# Side-chain replacements in a minibinder against an olive glycosyltransferase subunit

The target is phosphatidylinositol N-acetylglucosaminyltransferase subunit A from Olea europaea subsp. europaea.

Target sequence: MLRDVYQIPHRRVHVIINGVDEDDFREDFRLGQEFRSKIGIPQNASIVLGVAGRLVKDKGHSLLHEAFSELKLKYPNVYLIVAGSGPWKQRYKDLGPQSIVLGSMSPSELRAFYNAINIFVNPTLRPQGLDLTLMEAMMSGKPVMASRFPSIKGTIVVKDEFGFMFSPNVESLSQALELVAI

Starting binder: SYEEAMRVLRSIYRKLRASGGRPVVSDEELRLLERIADALLSVSGDDEESRMRRRFGPVFKFYAEILRQSQ

In silico complex, binder last:
């Protein structure tokens, strides 16, 4: 920070902004709004969903793809933005203009991505280890919607009356998505 | 507190980034994770921020379980 303040504007040295800035996922409303403009999210978007990481089956992209294909027919102003690459990239592109596929992103681009969404979706099909993208969304102050497994709750069923913990199936995910689309 | 939850989350995140997915944490850190999870689950209110904070609770519980099993 002292380097940026006293010698060179941070724009000129963004490549030497150390890992703190790239790893410092924080809420930044203006950064999010600038990113929405850059990627073409219209002003009338009601809810912007986000998903990130490798676009492989075990991460639940088949579930999210199907659930969003239904959601967009009912709510024409909901958007899904997809960061990453993998076999499901083209499937998300095939959903049409409400599904914006961004490709692989640097940490600084991901900071903007997380700030541009209203809610982050982690629809994994099976228990995974610690998920960096889920943590990054949480650190950016964004609500999360994540697959529920008995081990995730650890004890008893904790009711998430708004559907933000969902079973890894299309019906449960669709119900959760509709609660946020309203 | 929410600020304490975020400091702990950032600490675990940095360890995860450094370790490639296998961070080493102390028993004190595990107990802190569990206390934070319980506190987040106890947040009352129907506003969006309160709901968000409650939803973080199950994630912190899951992270504590994963870390405990890997020790």
């Amino acid at each position: 920070m002292l380097r940026d303040v006293y010698q060179i504007p941070h724009r000129r040295v963004h490549v030497i902004i150390n890992g703190v800035d790239e790893d410092d996922f924080r809420e930044d409303f203006r950064l999010g709004q600038e990113f929405r403009s850059k990627i073409g999210i219209p002003q009338n978007a009601s809810i912007v969903l986000g998903v990130a990481g490798r676009l492989v089956k075990d991460k639940g992209h088949s579930l999210l793809h199907e659930a969003f294909s239904e959601l967009k027919l009912k709510y024409p102003n909901v958007y899904l933005i997809v960061a990453g690459s993998g076999p499901w990239k083209q499937r998300y592109k095939d959903l049409g203009p409400q599904s914006i596929v961004l490709g692989s992103m640097s940490p600084s681009e991901l900071r903007a991505f997380y700030n541009a969404i209203n809610i982050f979706v982690n629809p994994t099909l099976r228990p995974q280890g610690l998920d960096l993208t889920l943590m990054e969304a949480m650190m950016s102050g964004k609500p999360v919607m994540a697959s529920r497994f008995p081990s995730i709750k650890g004890t008893i069923v904790v009711k998430d009356e708004f559907g933000f913990m969902f079973s890894p199936n299309v019906e449960s995910l669709s119900q959760a998505l509709e609660l946020v689309a309203i | 507190s929410y600020e304490e939850a975020m400091r702990v989350l950032r600490s675990i995140y940095r360890k995860l980034r450094a370790s490639g997915g296998r961070p080493v944490v102390s028993d004190e850190e595990l107990r802190l994770l569990e206390r934070i999870a319980d506190a987040l689950l106890s947040v009352s209110g129907d506003d969006e921020e309160s709901r968000m904070r409650r939803r973080f609770g199950p994630v912190f519980k899951f992270y504590a379980e994963i870390l405990r099993q890997s020790q």

All structures and changes in binding described here are computed, not measured.

## 1. Leu16Ile + Met52Leu + Tyr63Met

Engineered into the template (the best design so far), Leu16Ile + Met52Leu + Tyr63Met leaves predicted binding about the same. In binder helix 1, Ile16 trades the target's Leu130 for Met135 while keeping Leu132. In helix 3, Leu52 loses contact with target Pro143, and Met63 exchanges Met135 for Met138. These hydrophobic gains and losses may cancel, and the starting design remains the template.

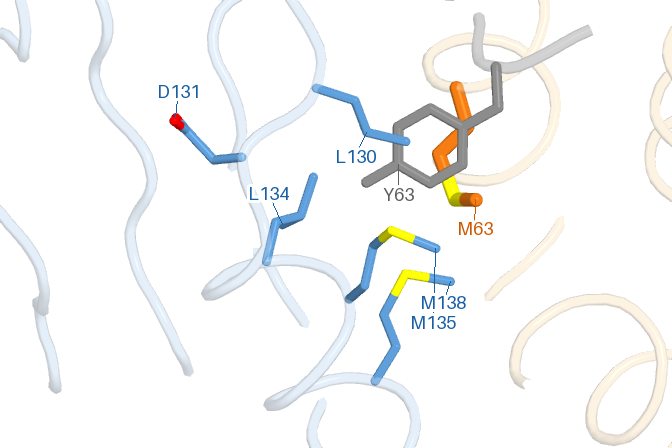
Tyr63Met near target Leu130, Met135 and Met138, with the old side chain gray, the new one orange and target residues blue. Each close-up shows one of several predicted models, with close polar atoms joined by dashes; the discussion ignores those that don't recur across predictions.

## 2. Tyr13Val + Phe56Met + Pro58Leu

Against the target, Tyr13Val + Phe56Met + Pro58Leu makes for a much worse predicted binder. No reliable pose emerges, so only the old contacts offer clues. Tyr13, in helix 1, lies against the target's Phe25, Leu132, Met135 and Met139 and hydrogen-bonds to Glu136; valine has neither that reach nor a hydroxyl. In helix 3, Phe56 covers target Met138 and Val144, and Pro58 meets Met165. Losing the aromatic rings is a plausible cause.

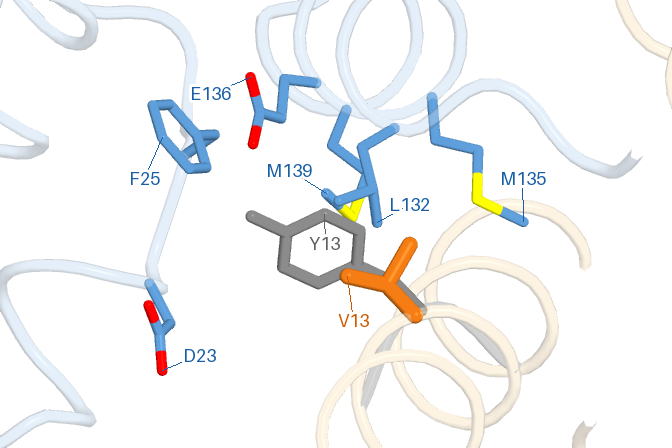
Tyr13Val laid onto the template's pose, near target Phe25, Glu136 and Met139.

## 3. Arg10Tyr + Arg55Tyr + Leu67Val

The Arg10Tyr + Arg55Tyr + Leu67Val variant's modelled grip is looser than before. The pose shifts, and in helix 1 Tyr10 lacks arginine's hydrogen bonds to the target backbone at Phe25 and Met139. In helix 3, Tyr55 moves from the target's Phe164 to Pro143 and Phe162, while the shorter Val67 lets go of Leu130. A new salt bridge from binder Arg14 to target Asp24 apparently cannot compensate.

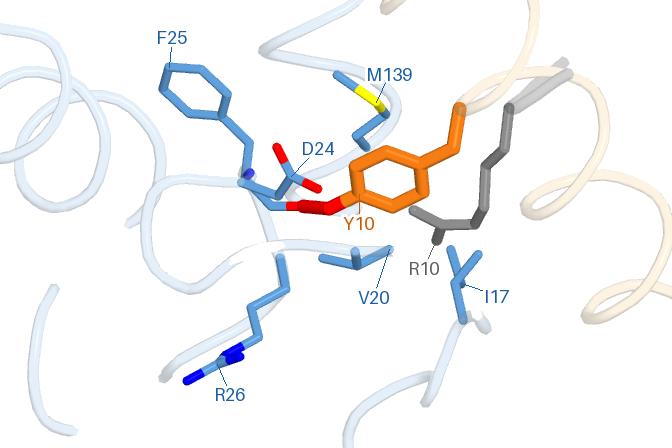
Arg10Tyr near target Asp24, Phe25, Arg26 and Met139.

## 4. Leu9Tyr + Phe56Leu + Phe62Tyr

Introduced into the template, Leu9Tyr + Phe56Leu + Phe62Tyr sharply weakens predicted binding. The variant cannot be placed with confidence. In the template, Leu9 of helix 1 nestles against the target's Met135, Met138 and Met139, where tyrosine may be too bulky and polar. Leu56 removes the ring from target Met138, and Tyr62 adds a hydroxyl to a helix 3 ring that lay against Ile152. Their separate effects are unknown.

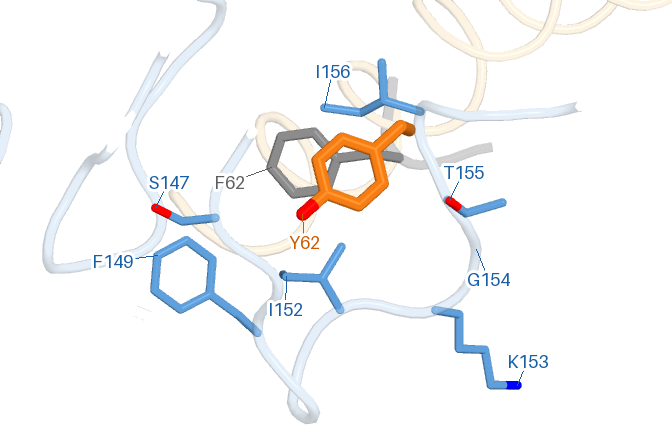
Phe62Tyr near target Phe149, Ile152 and Ile156.

## 5. Arg55Leu

Against the target, Arg55Leu makes for a much better predicted binder. Arginine at this helix 3 position rests on the target's Phe164; leucine keeps that contact and adds Val144 and Met165. A compact, uncharged side chain probably suits this hydrophobic patch because it can be buried without the cost of stripping water from a charge. The variant becomes the template.

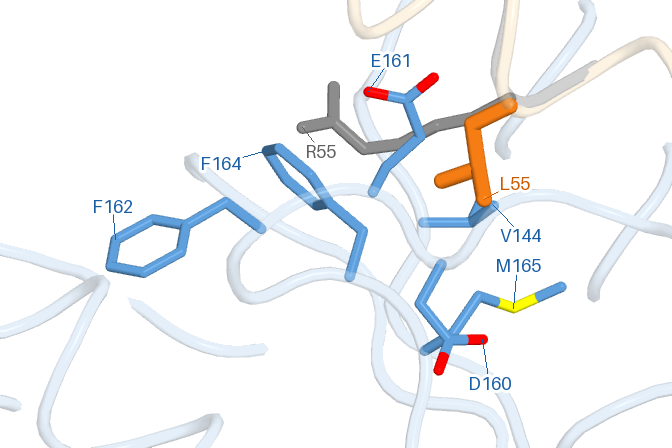
Arg55Leu near target Val144, Phe164 and Met165.

## 6. Phe62Ile

The Phe62Ile variant's computed grip is looser than the template's. In the new template, the Phe62 ring spreads over the target's Pro127, Gln128, Gly129, Phe149 and Pro150. Isoleucine retains Phe149 and picks up Ile152 but gives up the rest. Both side chains are hydrophobic, so the broad, flat shape of the ring seems to matter.

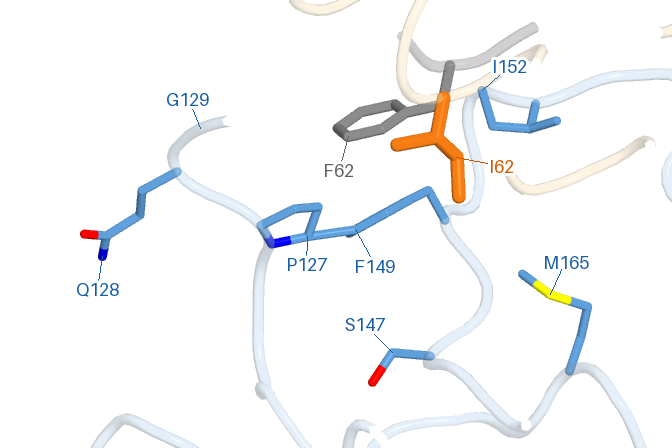
Phe62Ile near target Pro127, Gly129, Phe149 and Ile152.

## 7. Tyr63Met

Engineered into the template on its own, Tyr63Met loosens predicted binding. Tyr63 lies against the target's Leu130 and Met135 and hydrogen-bonds to the backbone of Asp131. Methionine touches Leu130 and Met138 but loses that bond, and binder Pro23, Phe56 and Phe62 each shed some packing. These losses may explain the result. Step 1 tolerated the same replacement, but with different companions and an earlier template.

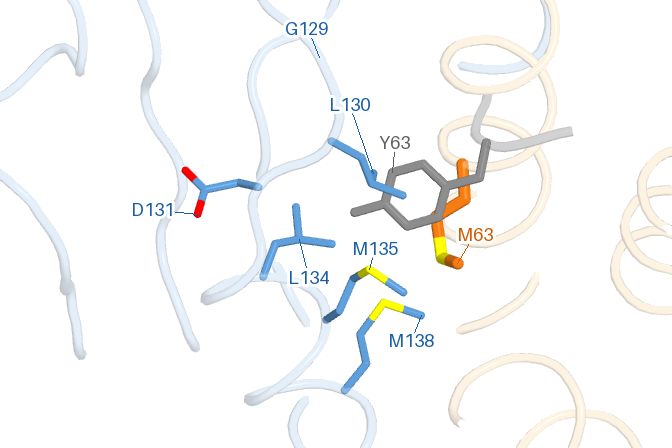
Tyr63Met near target Leu130, Asp131, Met135 and Met138.

## 8. Met6Val + Phe56Leu + Lys61Asn

Against the target, Met6Val + Phe56Leu + Lys61Asn is expected to make a far poorer binder. Val6, in helix 1, gives up a faint contact with the target's Met138 and Met139. In helix 3, Leu56 only grazes Met138 and misses Val144, while Asn61 exchanges packing on Ile156 for a hydrogen bond to the Lys153 backbone. Thinner hydrophobic coverage is a likely cause, and binder Arg14 also comes close to the like-charged target Arg26.

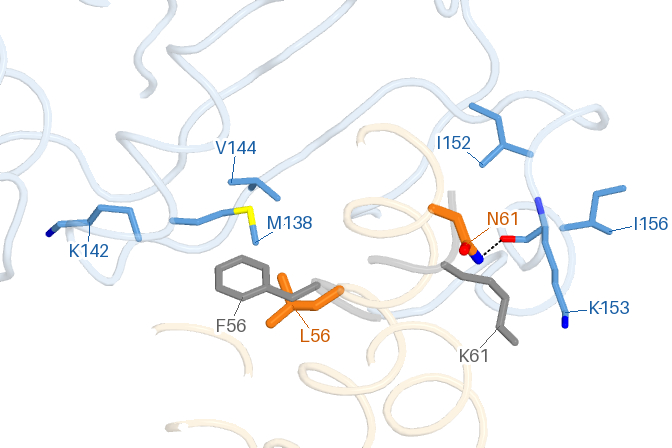
Phe56Leu and Lys61Asn near target Met138, Val144, Lys153 and Ile156.

## 9. Met52Tyr + Arg54Val + Phe56Val

The Met52Tyr + Arg54Val + Phe56Val variant's predicted grip is much looser than before. All three positions lie in helix 3. Tyr52 keeps the target's Pro143 but loses Lys142, Val54 trades a salt bridge with Glu161 for contact with Phe162, and Val56 keeps Met138 without reaching Val144. Valine is also a poor helix former, so lost contacts and a less stable helix may both contribute.

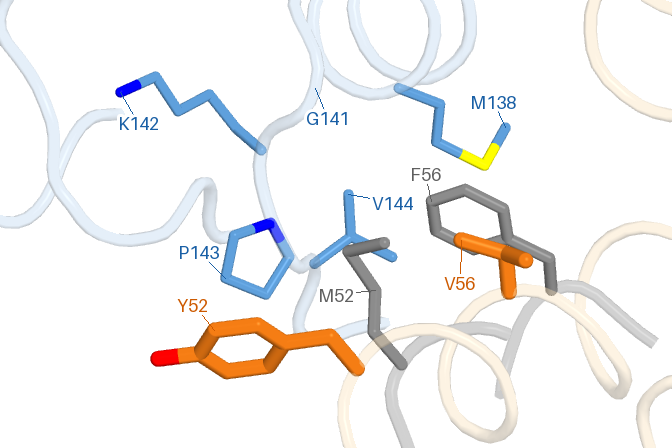
Met52Tyr and Phe56Val near target Met138, Lys142, Pro143 and Val144.

## 10. Arg51Gly

Placed in the template, Arg51Gly greatly loosens modelled binding. Arg51 merely brushes the target's Glu161 and Phe164, and glycine makes no lasting contact. So small a change in contacts does not explain so large an effect. Glycine's flexibility may unsettle helix 3, which carries much of the interface.

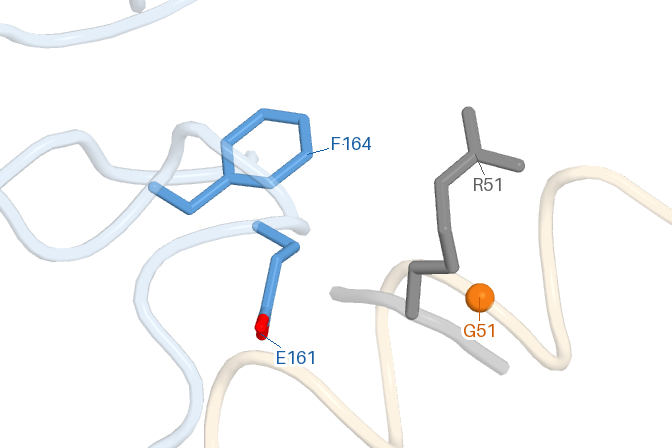
Arg51Gly near target Glu161 and Phe164.

## 11. Leu9Phe + Leu55His + Phe62Met

Against the target, Leu9Phe + Leu55His + Phe62Met yields a far worse predicted binder. Phe9 meets the same target methionines as leucine did. His55 gains a hydrogen bond to the target's Val144 backbone but loses Met165, and brings a polar ring to a hydrophobic patch. Met62 leaves phenylalanine's site for target Ile152 and Thr155. Steps 5 and 6 make positions 55 and 62 the likelier sources of the loss.

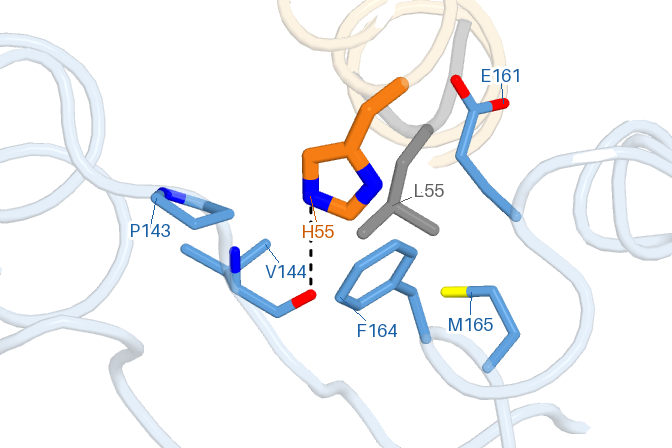
Leu55His near target Val144, Phe164 and Met165.

## 12. Lys61Ser

The Lys61Ser variant's computed hold on the target is weaker than before. Lys61 reaches from helix 3 to the target's Ile156, whereas serine finds no steady partner. Although charged at its tip, lysine has a long hydrocarbon stem, which probably supplies useful packing here.

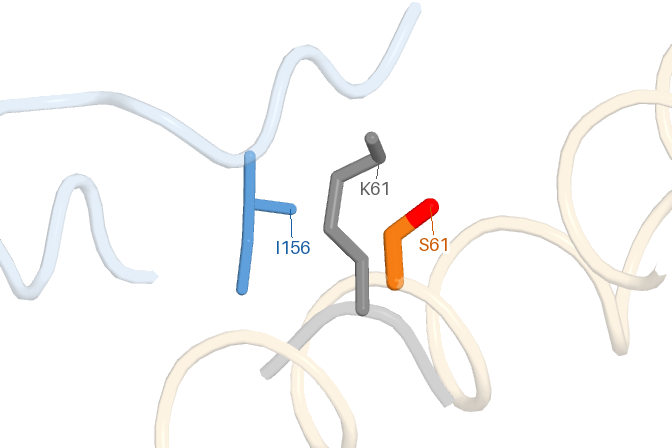
Lys61Ser beside target Ile156.

## 13. Met52Leu + Glu65Asp + Ile66Gln

Built into the template, Met52Leu + Glu65Asp + Ile66Gln greatly weakens predicted binding. Leu52 keeps the target's Pro143 but not Lys142. Farther along helix 3, Glu65 packs against target Ile152 and hydrogen-bonds to its backbone, whereas the shorter Asp65 just skims Ser151. Gln66, like isoleucine, only brushes the target loop around Gln128. Binder Phe56 and Phe62 also lose some packing, so several small losses may add up.

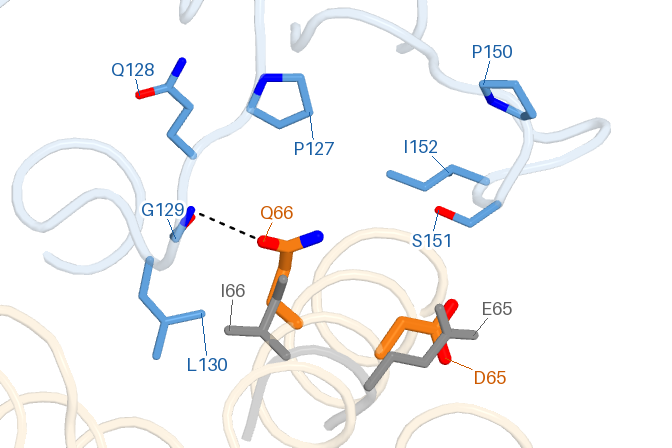
Glu65Asp and Ile66Gln near target Gln128, Ser151 and Ile152.

## 14. Met52Trp

Against the target, Met52Trp makes for a worse predicted binder. Tryptophan stays on the target's Pro143 and exchanges Lys142 for Gly141, a modest change that does not clearly account for the result. Flexible methionine may fit this loop more easily than a large, rigid ring does.

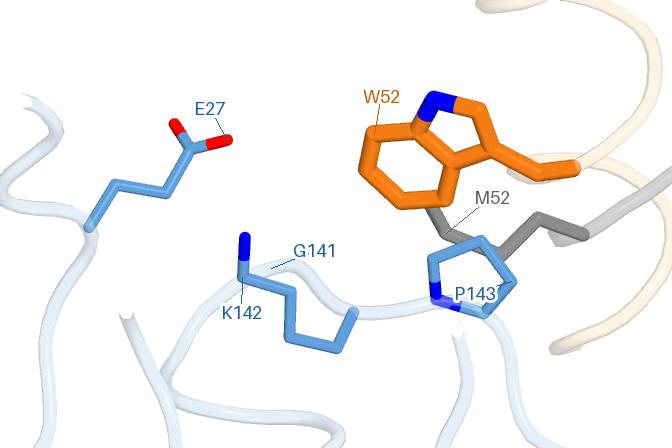
Met52Trp near target Gly141, Lys142 and Pro143.

## 15. Leu41Arg + Val59Ser + Tyr63Ile

The Leu41Arg + Val59Ser + Tyr63Ile variant's predicted grip is tighter than before. The pose shifts. Arg41, in helix 2, just reaches the target's acidic Asp160 and Glu161, where leucine had no steady contact. Ser59 keeps Met138, loses Phe149 and hydrogen-bonds to the Val144 backbone. Ile63 gives up tyrosine's hydrogen bond, as methionine did in step 7, but settles against target Leu134 and Met138. That bond is thus dispensable in the new pose. No replacement can be credited alone, and all three enter the template.

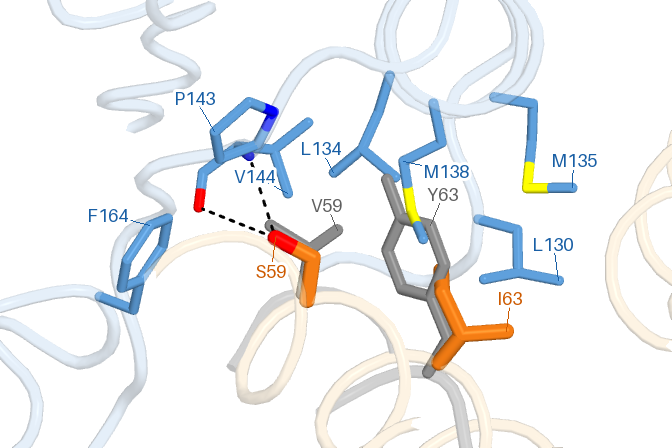
Tyr63Ile and Val59Ser near target Leu134, Met138 and Val144, with the old binder laid onto the new pose.

## 16. Leu9Pro + Leu55Phe + Phe62Glu

Engineered into the template, Leu9Pro + Leu55Phe + Phe62Glu severely loosens predicted binding. No dependable pose is found. Proline may distort helix 1 where Leu9 met the target's Met135 and Met138. Phe55 could crowd leucine's place among target Pro143, Phe164 and Val180, and Glu62 puts a charge where a ring lay against Leu134 and Ala146. Any of these could be responsible.

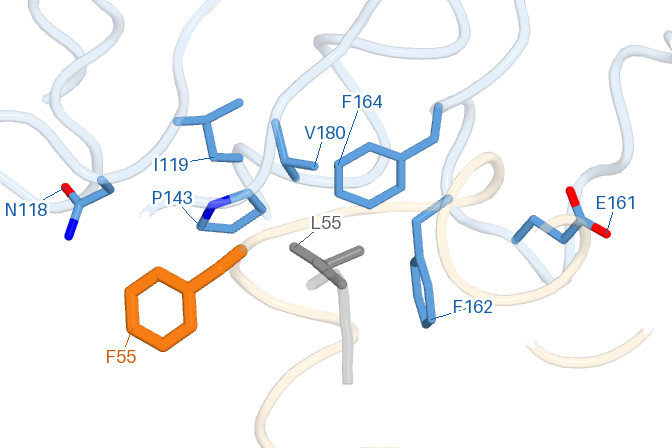
Leu55Phe laid onto the template's pose, near target Pro143, Phe164 and Val180.

## 17. Tyr2Gln + Pro58Ala + Glu65Asp

Against the target, Tyr2Gln + Pro58Ala + Glu65Asp makes for a better predicted binder. Gln2, in helix 1, drops a hydrogen bond to the target's Glu27, and Ala58 touches Phe164 more lightly than proline did. Asp65 preserves the salt bridge that glutamate makes with target Arg148 in this pose, a different setting from step 13. Binder Tyr13, Arg54 and Leu55 gain packing, perhaps because removing proline relaxes helix 3, although that replacement is not tested alone. All three are kept.

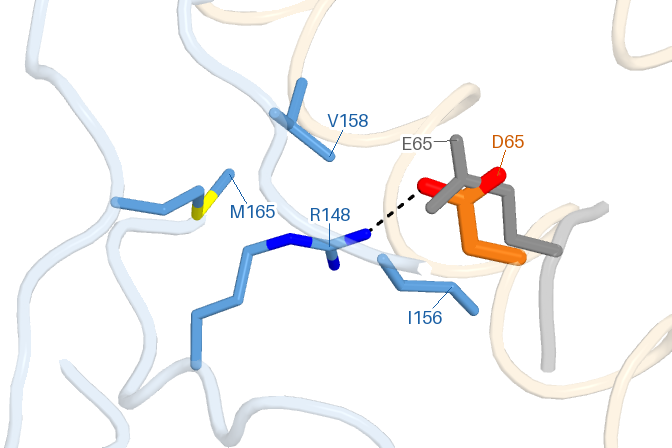
Glu65Asp near target Arg148, Ile156 and Val158.

## What the target asks of a binder

The best design comes from step 17 and carries Tyr2Gln + Leu41Arg + Arg55Leu + Pro58Ala + Val59Ser + Tyr63Ile + Glu65Asp. It has a confidently modelled interface and is predicted to bind far better than the starting design.

Final binder: SQEEAMRVLRSIYRKLRASGGRPVVSDEELRLLERIADALRSVSGDDEESRMRRLFGASFKFIADILRQSQ

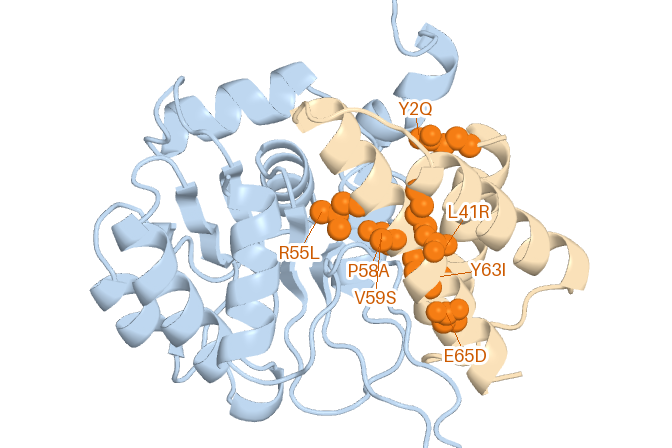
The final complex, with the target pale blue, the binder pale orange and side chains that differ from the start as orange spheres.

The predictions favor hydrophobic packing from two binder helices. In helix 1, Leu9 and Tyr13 cover the methionine-rich surface formed by the target's Met135, Met138 and Met139. In helix 3, the clearest preferences are leucine over arginine at 55, against target Phe164, and phenylalanine over isoleucine at 62. Phe56 also appears important: every variant lacking it fares much worse, though it is never replaced alone. Long, flexible side chains are favored at 52 and 61, and isoleucine suits 63 alongside Arg41 and Ser59.

Polar groups in the favored design have specific partners. Binder Arg10 and Ser59 hydrogen-bond to the target backbone, and Tyr13 to Glu136, while Arg41 and Asp65 form salt bridges with target Glu161 and Arg148.

The predictions argue against glycine at 51, tryptophan at 52 and serine at 61. Less directly, they discourage rings at 9 and 55, proline within the contact helices, and smaller side chains at 13 and 56. Preferences at 63 and 65 appear to depend on the pose and the accompanying replacements, and are best judged afresh whenever the binder shifts.